Side-chain swaps in a minibinder against a PilZ domain

The starting design was a helical minibinder of 79 residues, modelled with three of its helices against a bacterial PilZ domain-containing protein.

Target: MNTDLRRSKRDSVYLPISVSAQDGISGGQLAGPFSGRIIDISLHGACLLMTQVMRGSYHVFHTTRENDSSLLLLHIDIPPEIIDLALPARPVWLDIFRQDQIRAFKMGVEFLTSPDGEQMKRLQRIMQQYRRDSDMW

Starting design: SLSERLMKRAKKLVREYIEADKERQDKILDELFEIVKELKEEGAQEKDVRNYSMVATGLYGMFDGPTEEDKKDILAIIQ

This is the structural model for those sequences.
Amino acid sequence: MNTDLRRSKRDSVYLPISVSAQDGISGGQLAGPFSGRIIDISLHGACLLMTQVMRGSYHVFHTTRENDSSLLLLHIDIPPEIIDLALPARPVWLDIFRQDQIRAFKMGVEFLTSPDGEQMKRLQRIMQQYRRDSDMW
Amino acid sequence: SLSERLMKRAKKLVREYIEADKERQDKILDELFEIVKELKEEGAQEKDVRNYSMVATGLYGMFDGPTEEDKKDILAIIQ
């Protein structure tokens, strides 16, 4: 009986990230950071678990989508393999769900630029290894 | 029109949410999400559907409840 997302085995496979909104032209930060975790990742995008999507008047999904020059940065720091990686993305979908009394969101994002092929391969390898190790535990 | 009545109800619910206890807040969120769905189905302007979706999902994510700053920001979206 698991009533807390932090206690489930699936929580151990979700890497913590930070999400910020950025102006793609000026490079200035528009909002954030928002805490989240990567549920799943591919070459073209990711599914994120988040508990907060709005700060001030900035909504990570809606405000970003209404401005073509806006983007999200997924900040990933998994020492020693990955240090301070930032992946530019745009939000594609947002779903709500509730588990017990915990309110959460799933948000799908699409990567805006092809990351360095080596960076993406490394990230995917780490995510896949993390899942296999967690399944053994 | 139906969209105008739905938005008027949604505004009332948002203002009530700000002062409500947690049990009432949960019920208000359920109704707000239904109103957003109905606004989209009735062909309300895209900006209105967006604004009420922003408010509903924004409030949903404020797990400790809205701060005073949150309340101002939320109300500004629907005014």
């Amino acid at each position: 009986m698991n009533t807390d997302l932090r206690r489930s085995k699936r929580d151990s496979v979700y890497l913590p990230i930070s999400v910020s909104a950025q102006d793609g032209i000026s490079g200035g930060q528009l909002a954030g950071p928002f805490s989240g975790r990567i549920i799943d990742i591919s070459l073209h995008g990711a599914c994120l678990l988040m508990t907060q999507v709005m700060r001030g008047s900035y909504h990570v999904f809606h405000t970003t989508r209404e401005n073509d020059s806006s983007l999200l940065l997924l900040h990933i720091d998994i020492p020693p393999e990955i240090i301070d990686l930032a992946l530019p993305a745009r939000p594609v979908w947002l779903d709500i769900f509730r588990q017990d009394q915990i309110r959460a969101f799933k948000m799908g994002v699409e990567f805006l630029t092809s990351p360095d092929g080596e960076q993406m391969k490394r990230l995917q390898r780490i995510m896949q290894q993390y899942r296999r190790d967690s399944d053994m535990w | 029109s139906l969209s105008e009545r739905l938005m008027k109800r949604a505004k009332k619910l948002v203002r009530e949410y700000i002062e409500a206890d947690k049990e009432r807040q949960d019920k208000i969120l359920d109704e707000l999400f239904e109103i957003v769905k109905e606004l989209k189905e009735e062909g309300a302007q895209e900006k209105d559907v967006r604004n009420y979706s922003m408010v509903a999902t924004g409030l949903y994510g404020m797990f400790d409840g809205p701060t005073e700053e949150d309340k101002k920001d939320i109300l500004a979206i629907i005014q």

Binder helix 3 lay across the target's H59, H62, E66 and F105, helix 2 reached the strand residues I96, R98 and R103, and helix 4 met the loop around M54 and G56. All structures and outcomes here were computed, and none was measured in a laboratory. Each variant was built on, and compared with, the best design so far, called the baseline. Swaps always refer to binder residues.

The first variant, M54L, replaced a methionine resting against the target's H59 and H62. It was predicted to bind worse. Leucine kept both contacts and also reached the target's own M54, so the contacts alone did not explain the decline; its branched shape may have fitted less comfortably.

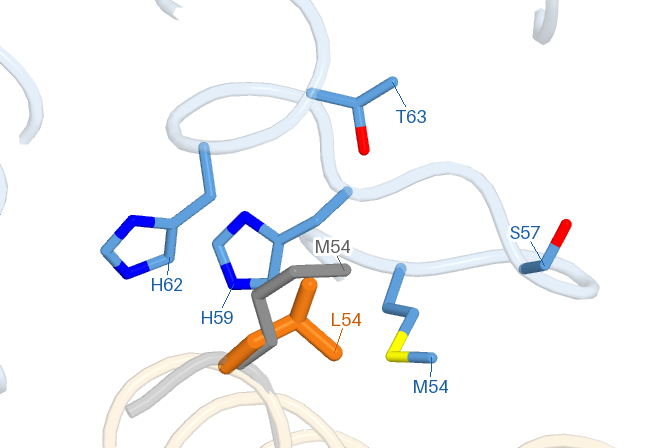
M54L near target M54, H59 and H62, with the old side chain gray, the new one orange and target residues blue. Here and below, any dashes link polar atoms that lie close in one sampled model; only those that persist from model to model count as bonds in the text.

M54L+T57W repeated that swap and also replaced a threonine that hydrogen-bonded to target H59 and touched F105. The modelled interface deteriorated sharply, and the binder could not be placed reliably. Since M54L alone had cost less, the bulky tryptophan probably added to the damage.

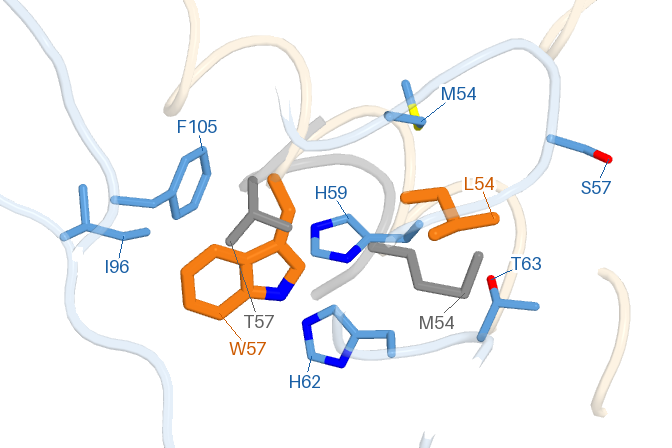
M54L+T57W with target H59, H62 and F105.

M54W put tryptophan in place of the methionine beside target H59 and H62. This variant came out far behind in the prediction, with no trustworthy binding arrangement. The rigid indole may have been too large for the space.

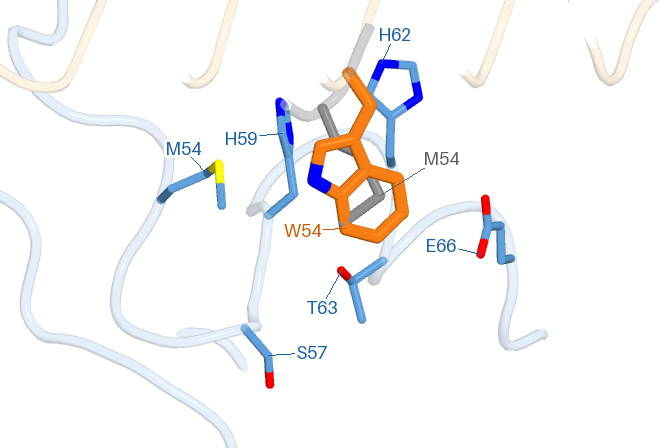
M54W beside target H59 and H62.

F33L+D70E changed a phenylalanine lying against target I96 and an aspartate with no stable partner. The modelled interface improved, and the pair entered the baseline. L33 still met I96, while E70, one carbon longer than aspartate, touched target G56 and hydrogen-bonded to its backbone. Elsewhere, binder D30 and Y60 gained polar bonds to target R98, and binder M62 took up contact with target M54 as binder I74 lost it. The extra reach of E70 was a plausible cause, but neither swap was tested alone.

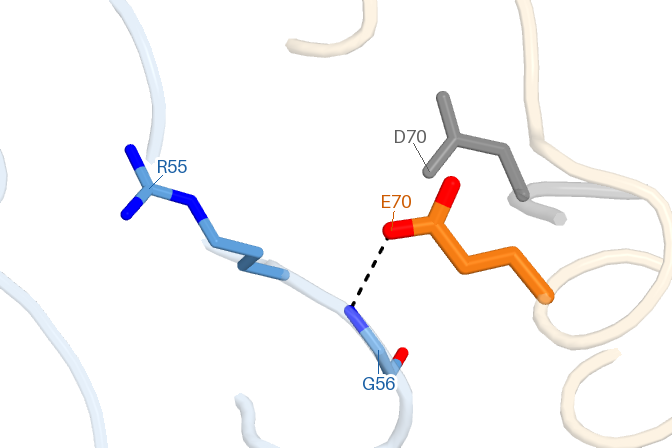
D70E with target R55 and G56.

F63P altered a loop residue that only grazed target R103. Predicted binding was essentially unchanged, so the baseline stood. Proline made equally slight contact, and binder K22 no longer sat near the like-charged R103. The aromatic ring apparently contributed little.

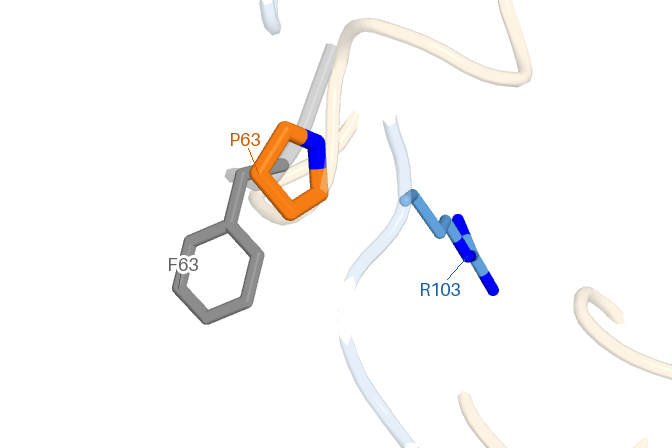
F63P near target R103.

In T57L+D73N, the threonine had engaged target H59 and F105, and the aspartate had rested against target S57. The prediction put this variant far behind and offered no dependable placement. Leucine lacks the hydroxyl that bonded to H59, a possible explanation, although the two swaps were not separated.

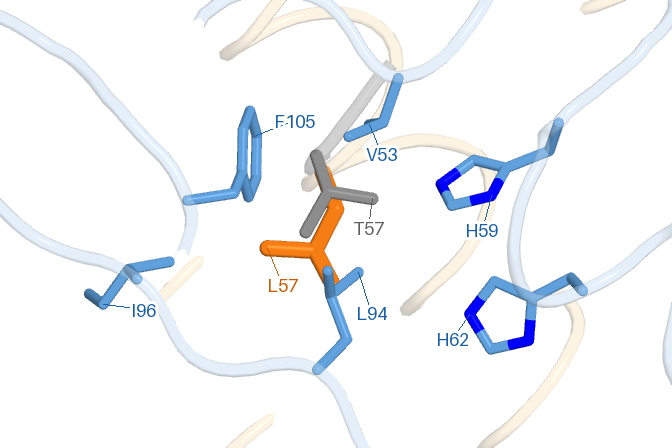
T57L among target H59, L94 and F105.

M54H set a histidine where methionine had touched target H59 and H62. The modelled interface deteriorated. H54 retained those neighbours and added target M54, while binder D26, L29 and D30 gained contacts with target R103. Despite these additions, a polar ring seemed a poor substitute for a flexible, nonpolar chain.

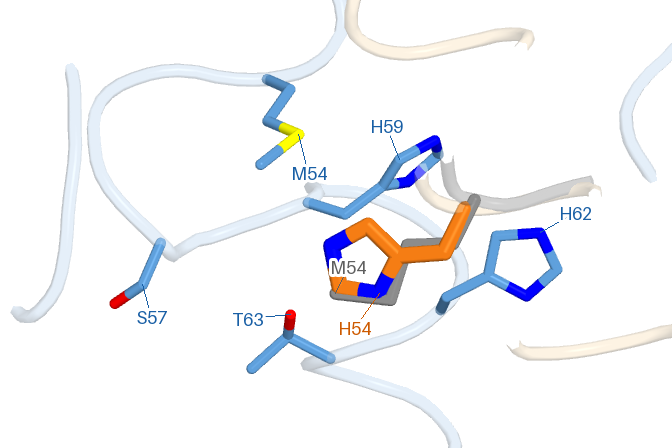
M54H with target M54, H59 and H62.

L29E+M54N combined a swap at a leucine that brushed target R103 with another at the methionine against H59 and H62. It was predicted to bind far worse, and its position on the target was uncertain. Short, polar asparagine may have failed to replace methionine's packing, but L29E could also have contributed.

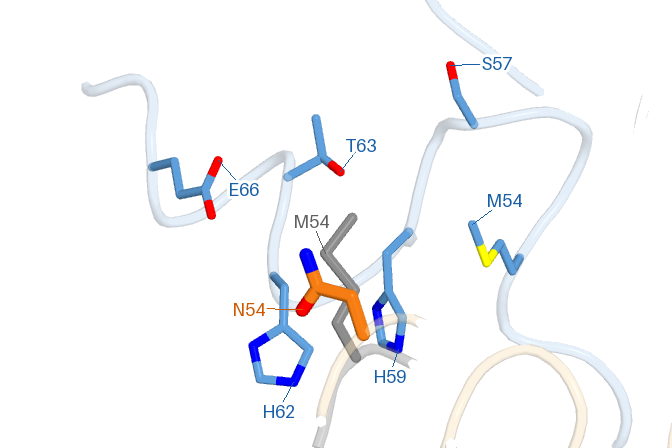
M54N beside target H59 and H62.

R50H+E70D changed an arginine that lay along target H62 and formed a salt bridge with E66, together with the glutamate bonded to the G56 backbone. The modelled interface deteriorated greatly. H50 touched and hydrogen-bonded to H62 and E66 but made no salt bridge, and D70 scarcely reached G56. Either loss could have mattered.

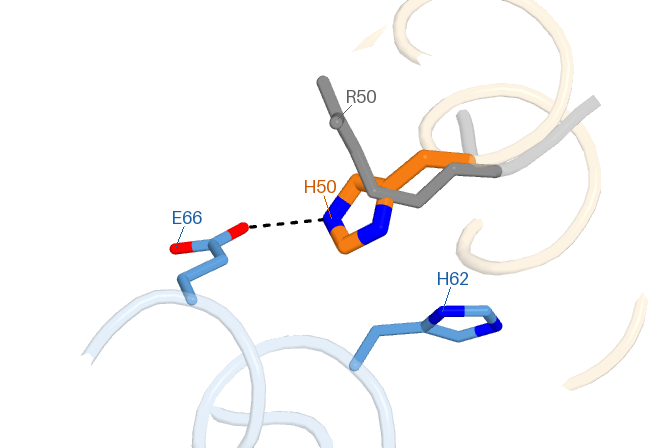
R50H with target H62 and E66.

E70M replaced only the glutamate that hydrogen-bonded to target G56. It fell far behind in the prediction. Methionine lay against target R55 and G56 without that bond, suggesting that this loop called for a polar partner and that length alone was insufficient.

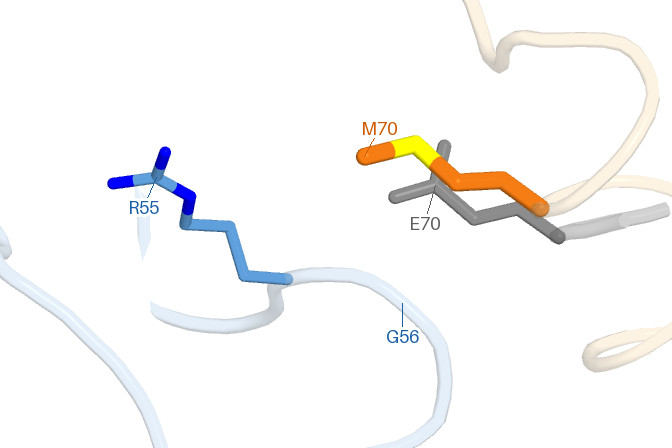
E70M against target R55 and G56.

Y60L exchanged a tyrosine that nestled among target I96, R103 and F105 and hydrogen-bonded to R98. Predicted binding was worse. Leucine preserved the packing partners but lost the hydrogen bond, and binder K22 moved away from R103. Tyrosine's hydroxyl, and perhaps its broad ring, therefore appeared useful.

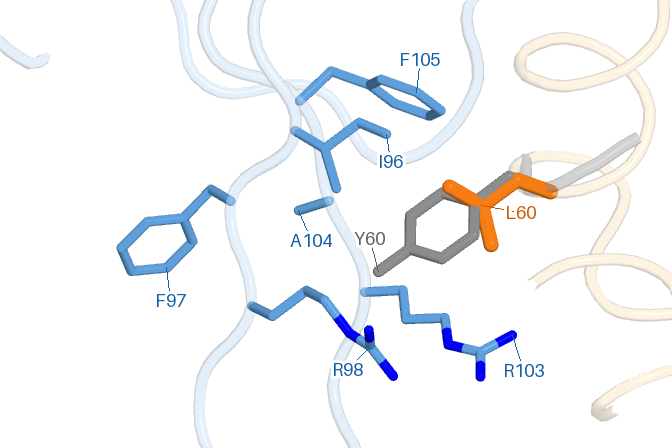
Y60L among target I96, R98, R103 and F105.

Y60R placed arginine at the same site, where tyrosine had met target I96, R98, R103 and F105. The variant was predicted to bind much worse. R60 touched R103 and F105 but lost I96 and brought a positive charge close to R98 and R103. Repulsion probably outweighed new contacts from binder G61 to the target V53 backbone and from binder I74 to target M54.

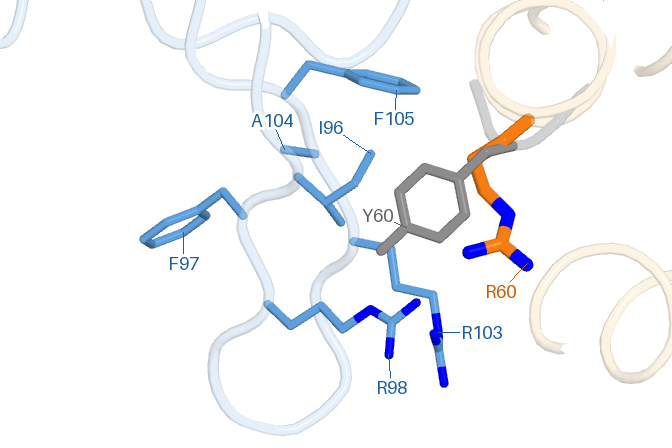
Y60R among target I96, R98, R103 and F105.

L33P+E70Q changed the leucine against target I96 and the glutamate bonded to G56. The modelled interface deteriorated severely. P33 still touched I96, but Q70 had no lasting partner, and binder M62 lost target M54. Proline may have distorted helix 2, or the neutral amide may have held the loop poorly; their shares could not be distinguished.

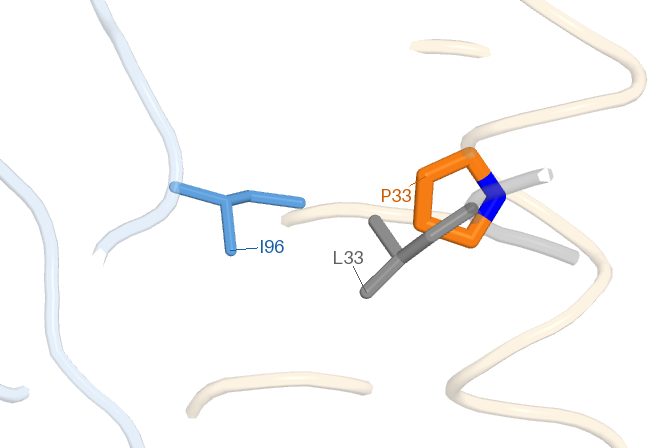
L33P beside target I96.

S53D replaced a serine that hydrogen-bonded to target H62. It came out ahead in the prediction and became the baseline. Aspartate kept the hydrogen bond and also pressed against the histidine. A carboxylate is a good acceptor for an imidazole NH, which may explain the gain.

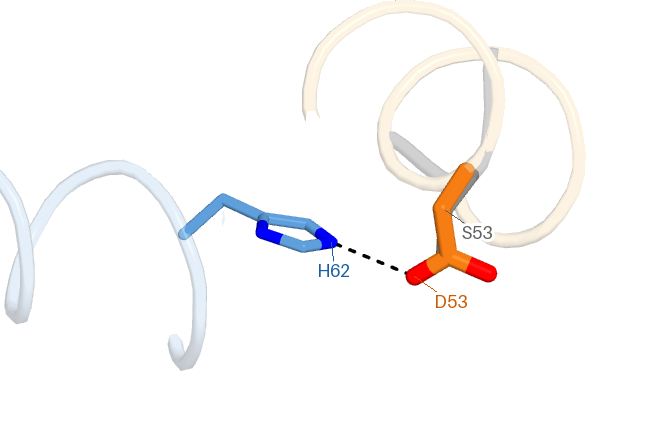
S53D with target H62.

L29I+D53T altered the leucine at the edge of target R103 and the aspartate bonded to H62. Binding was predicted to be far worse. I29 remained marginal, T53 touched H62 without a hydrogen bond, and binder Y60 lost its bond to target R98. The missing H62 bond was a likely contributor, though it was not isolated.

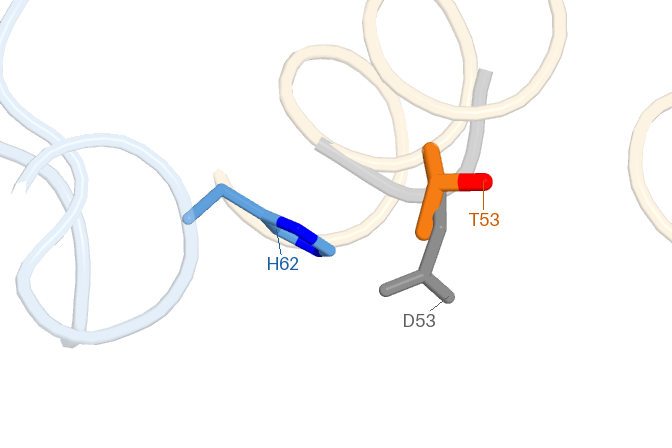
D53T with target H62.

F63P+D73N paired a swap at a phenylalanine now lacking any persistent target contact with one at the aspartate against target S57. This variant was predicted to bind better and was carried forward. P63 remained out of steady contact and N73 still met S57, so the contacts offered no explanation. F63P had been neutral on an earlier baseline, which hinted at a benefit from D73N without establishing it. The result also made T57L the likelier cause of the earlier T57L+D73N decline.

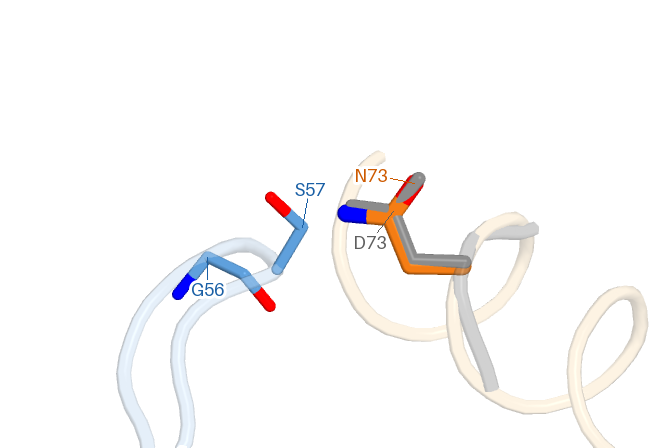
D73N near target G56 and S57.

E70R reversed the charge of the residue bonded to the target's G56 backbone. The prediction placed it far behind. Arginine lay against target M54 instead, and the binder's T57, M62 and N73 lost their contacts with target L94, M54 and S57, respectively. Arginine cannot stand in for glutamate as a hydrogen-bond acceptor, which probably unsettled the fit along this loop.

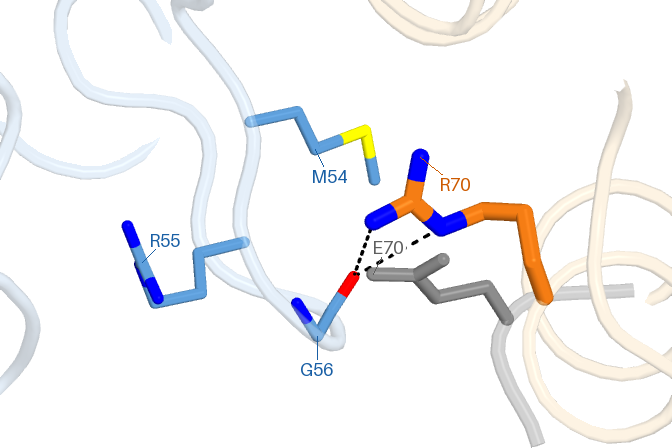
E70R with target M54, R55 and G56.

D53Q+M62K changed the aspartate bonded to target H62 and a loop methionine resting on target M54. The modelled interface deteriorated substantially. Q53 touched H62 without bonding to it, while K62 exchanged packing for a hydrogen bond to the M54 backbone and binder I74 regained contact with that residue. Either the lost H62 bond or the lost methionine packing could have been responsible.

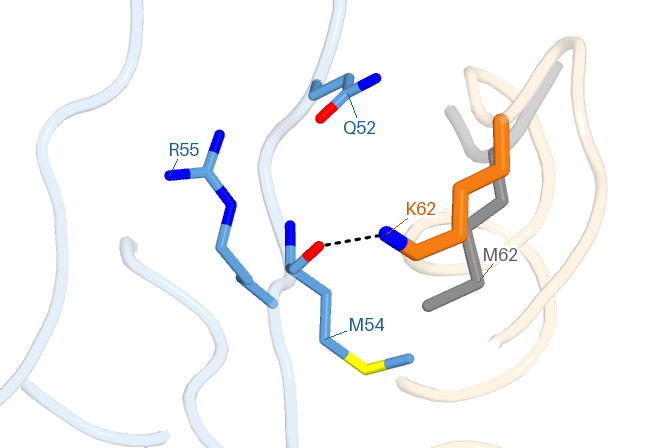
D53Q+M62K, shown at M62K with target Q52, M54 and R55.

The best design overall carried F33L+S53D+F63P+D70E+D73N. It was predicted to bind far better than the starting design, and its interface was modelled with confidence.

Final design: SLSERLMKRAKKLVREYIEADKERQDKILDELLEIVKELKEEGAQEKDVRNYDMVATGLYGMPDGPTEEEKKNILAIIQ

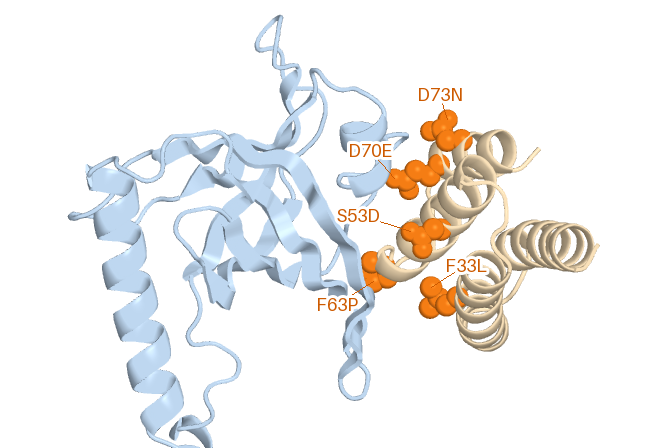
The final complex, with the target pale blue, the binder pale orange and side chains that differ from the start as orange spheres.

Taken together, the predictions favored a binder whose helix 3 carried the centre of the interface. Position 53 did best with aspartate hydrogen-bonded to target H62. Position 54 preferred flexible methionine against H59 and H62 over leucine, histidine or tryptophan. Position 60 favored tyrosine, which combined packing against I96, R103 and F105 with a hydrogen bond, made to the F97 backbone in the final model. Arginine at 50, bridging to target E66, and a small hydroxyl-bearing threonine at 57, bonded to H59, also appeared important, although they were only changed alongside other residues.

On one flank, the predictions favored glutamate at binder position 70, long enough to bond to the target's G56 backbone; the best design supported it with M62 against target M54 and N73 against S57. On the other, binder D26 and D30 paired with target R103 and R98, and L33 covered I96, while position 63 tolerated proline. The predictions argued against positive charge at 60, bulky rings at 54, larger hydrophobic side chains at 57 and any swap that gave up the hydrogen bonds to H62 or G56. Added contacts did not reliably make up for side chains of the preferred shape and polarity.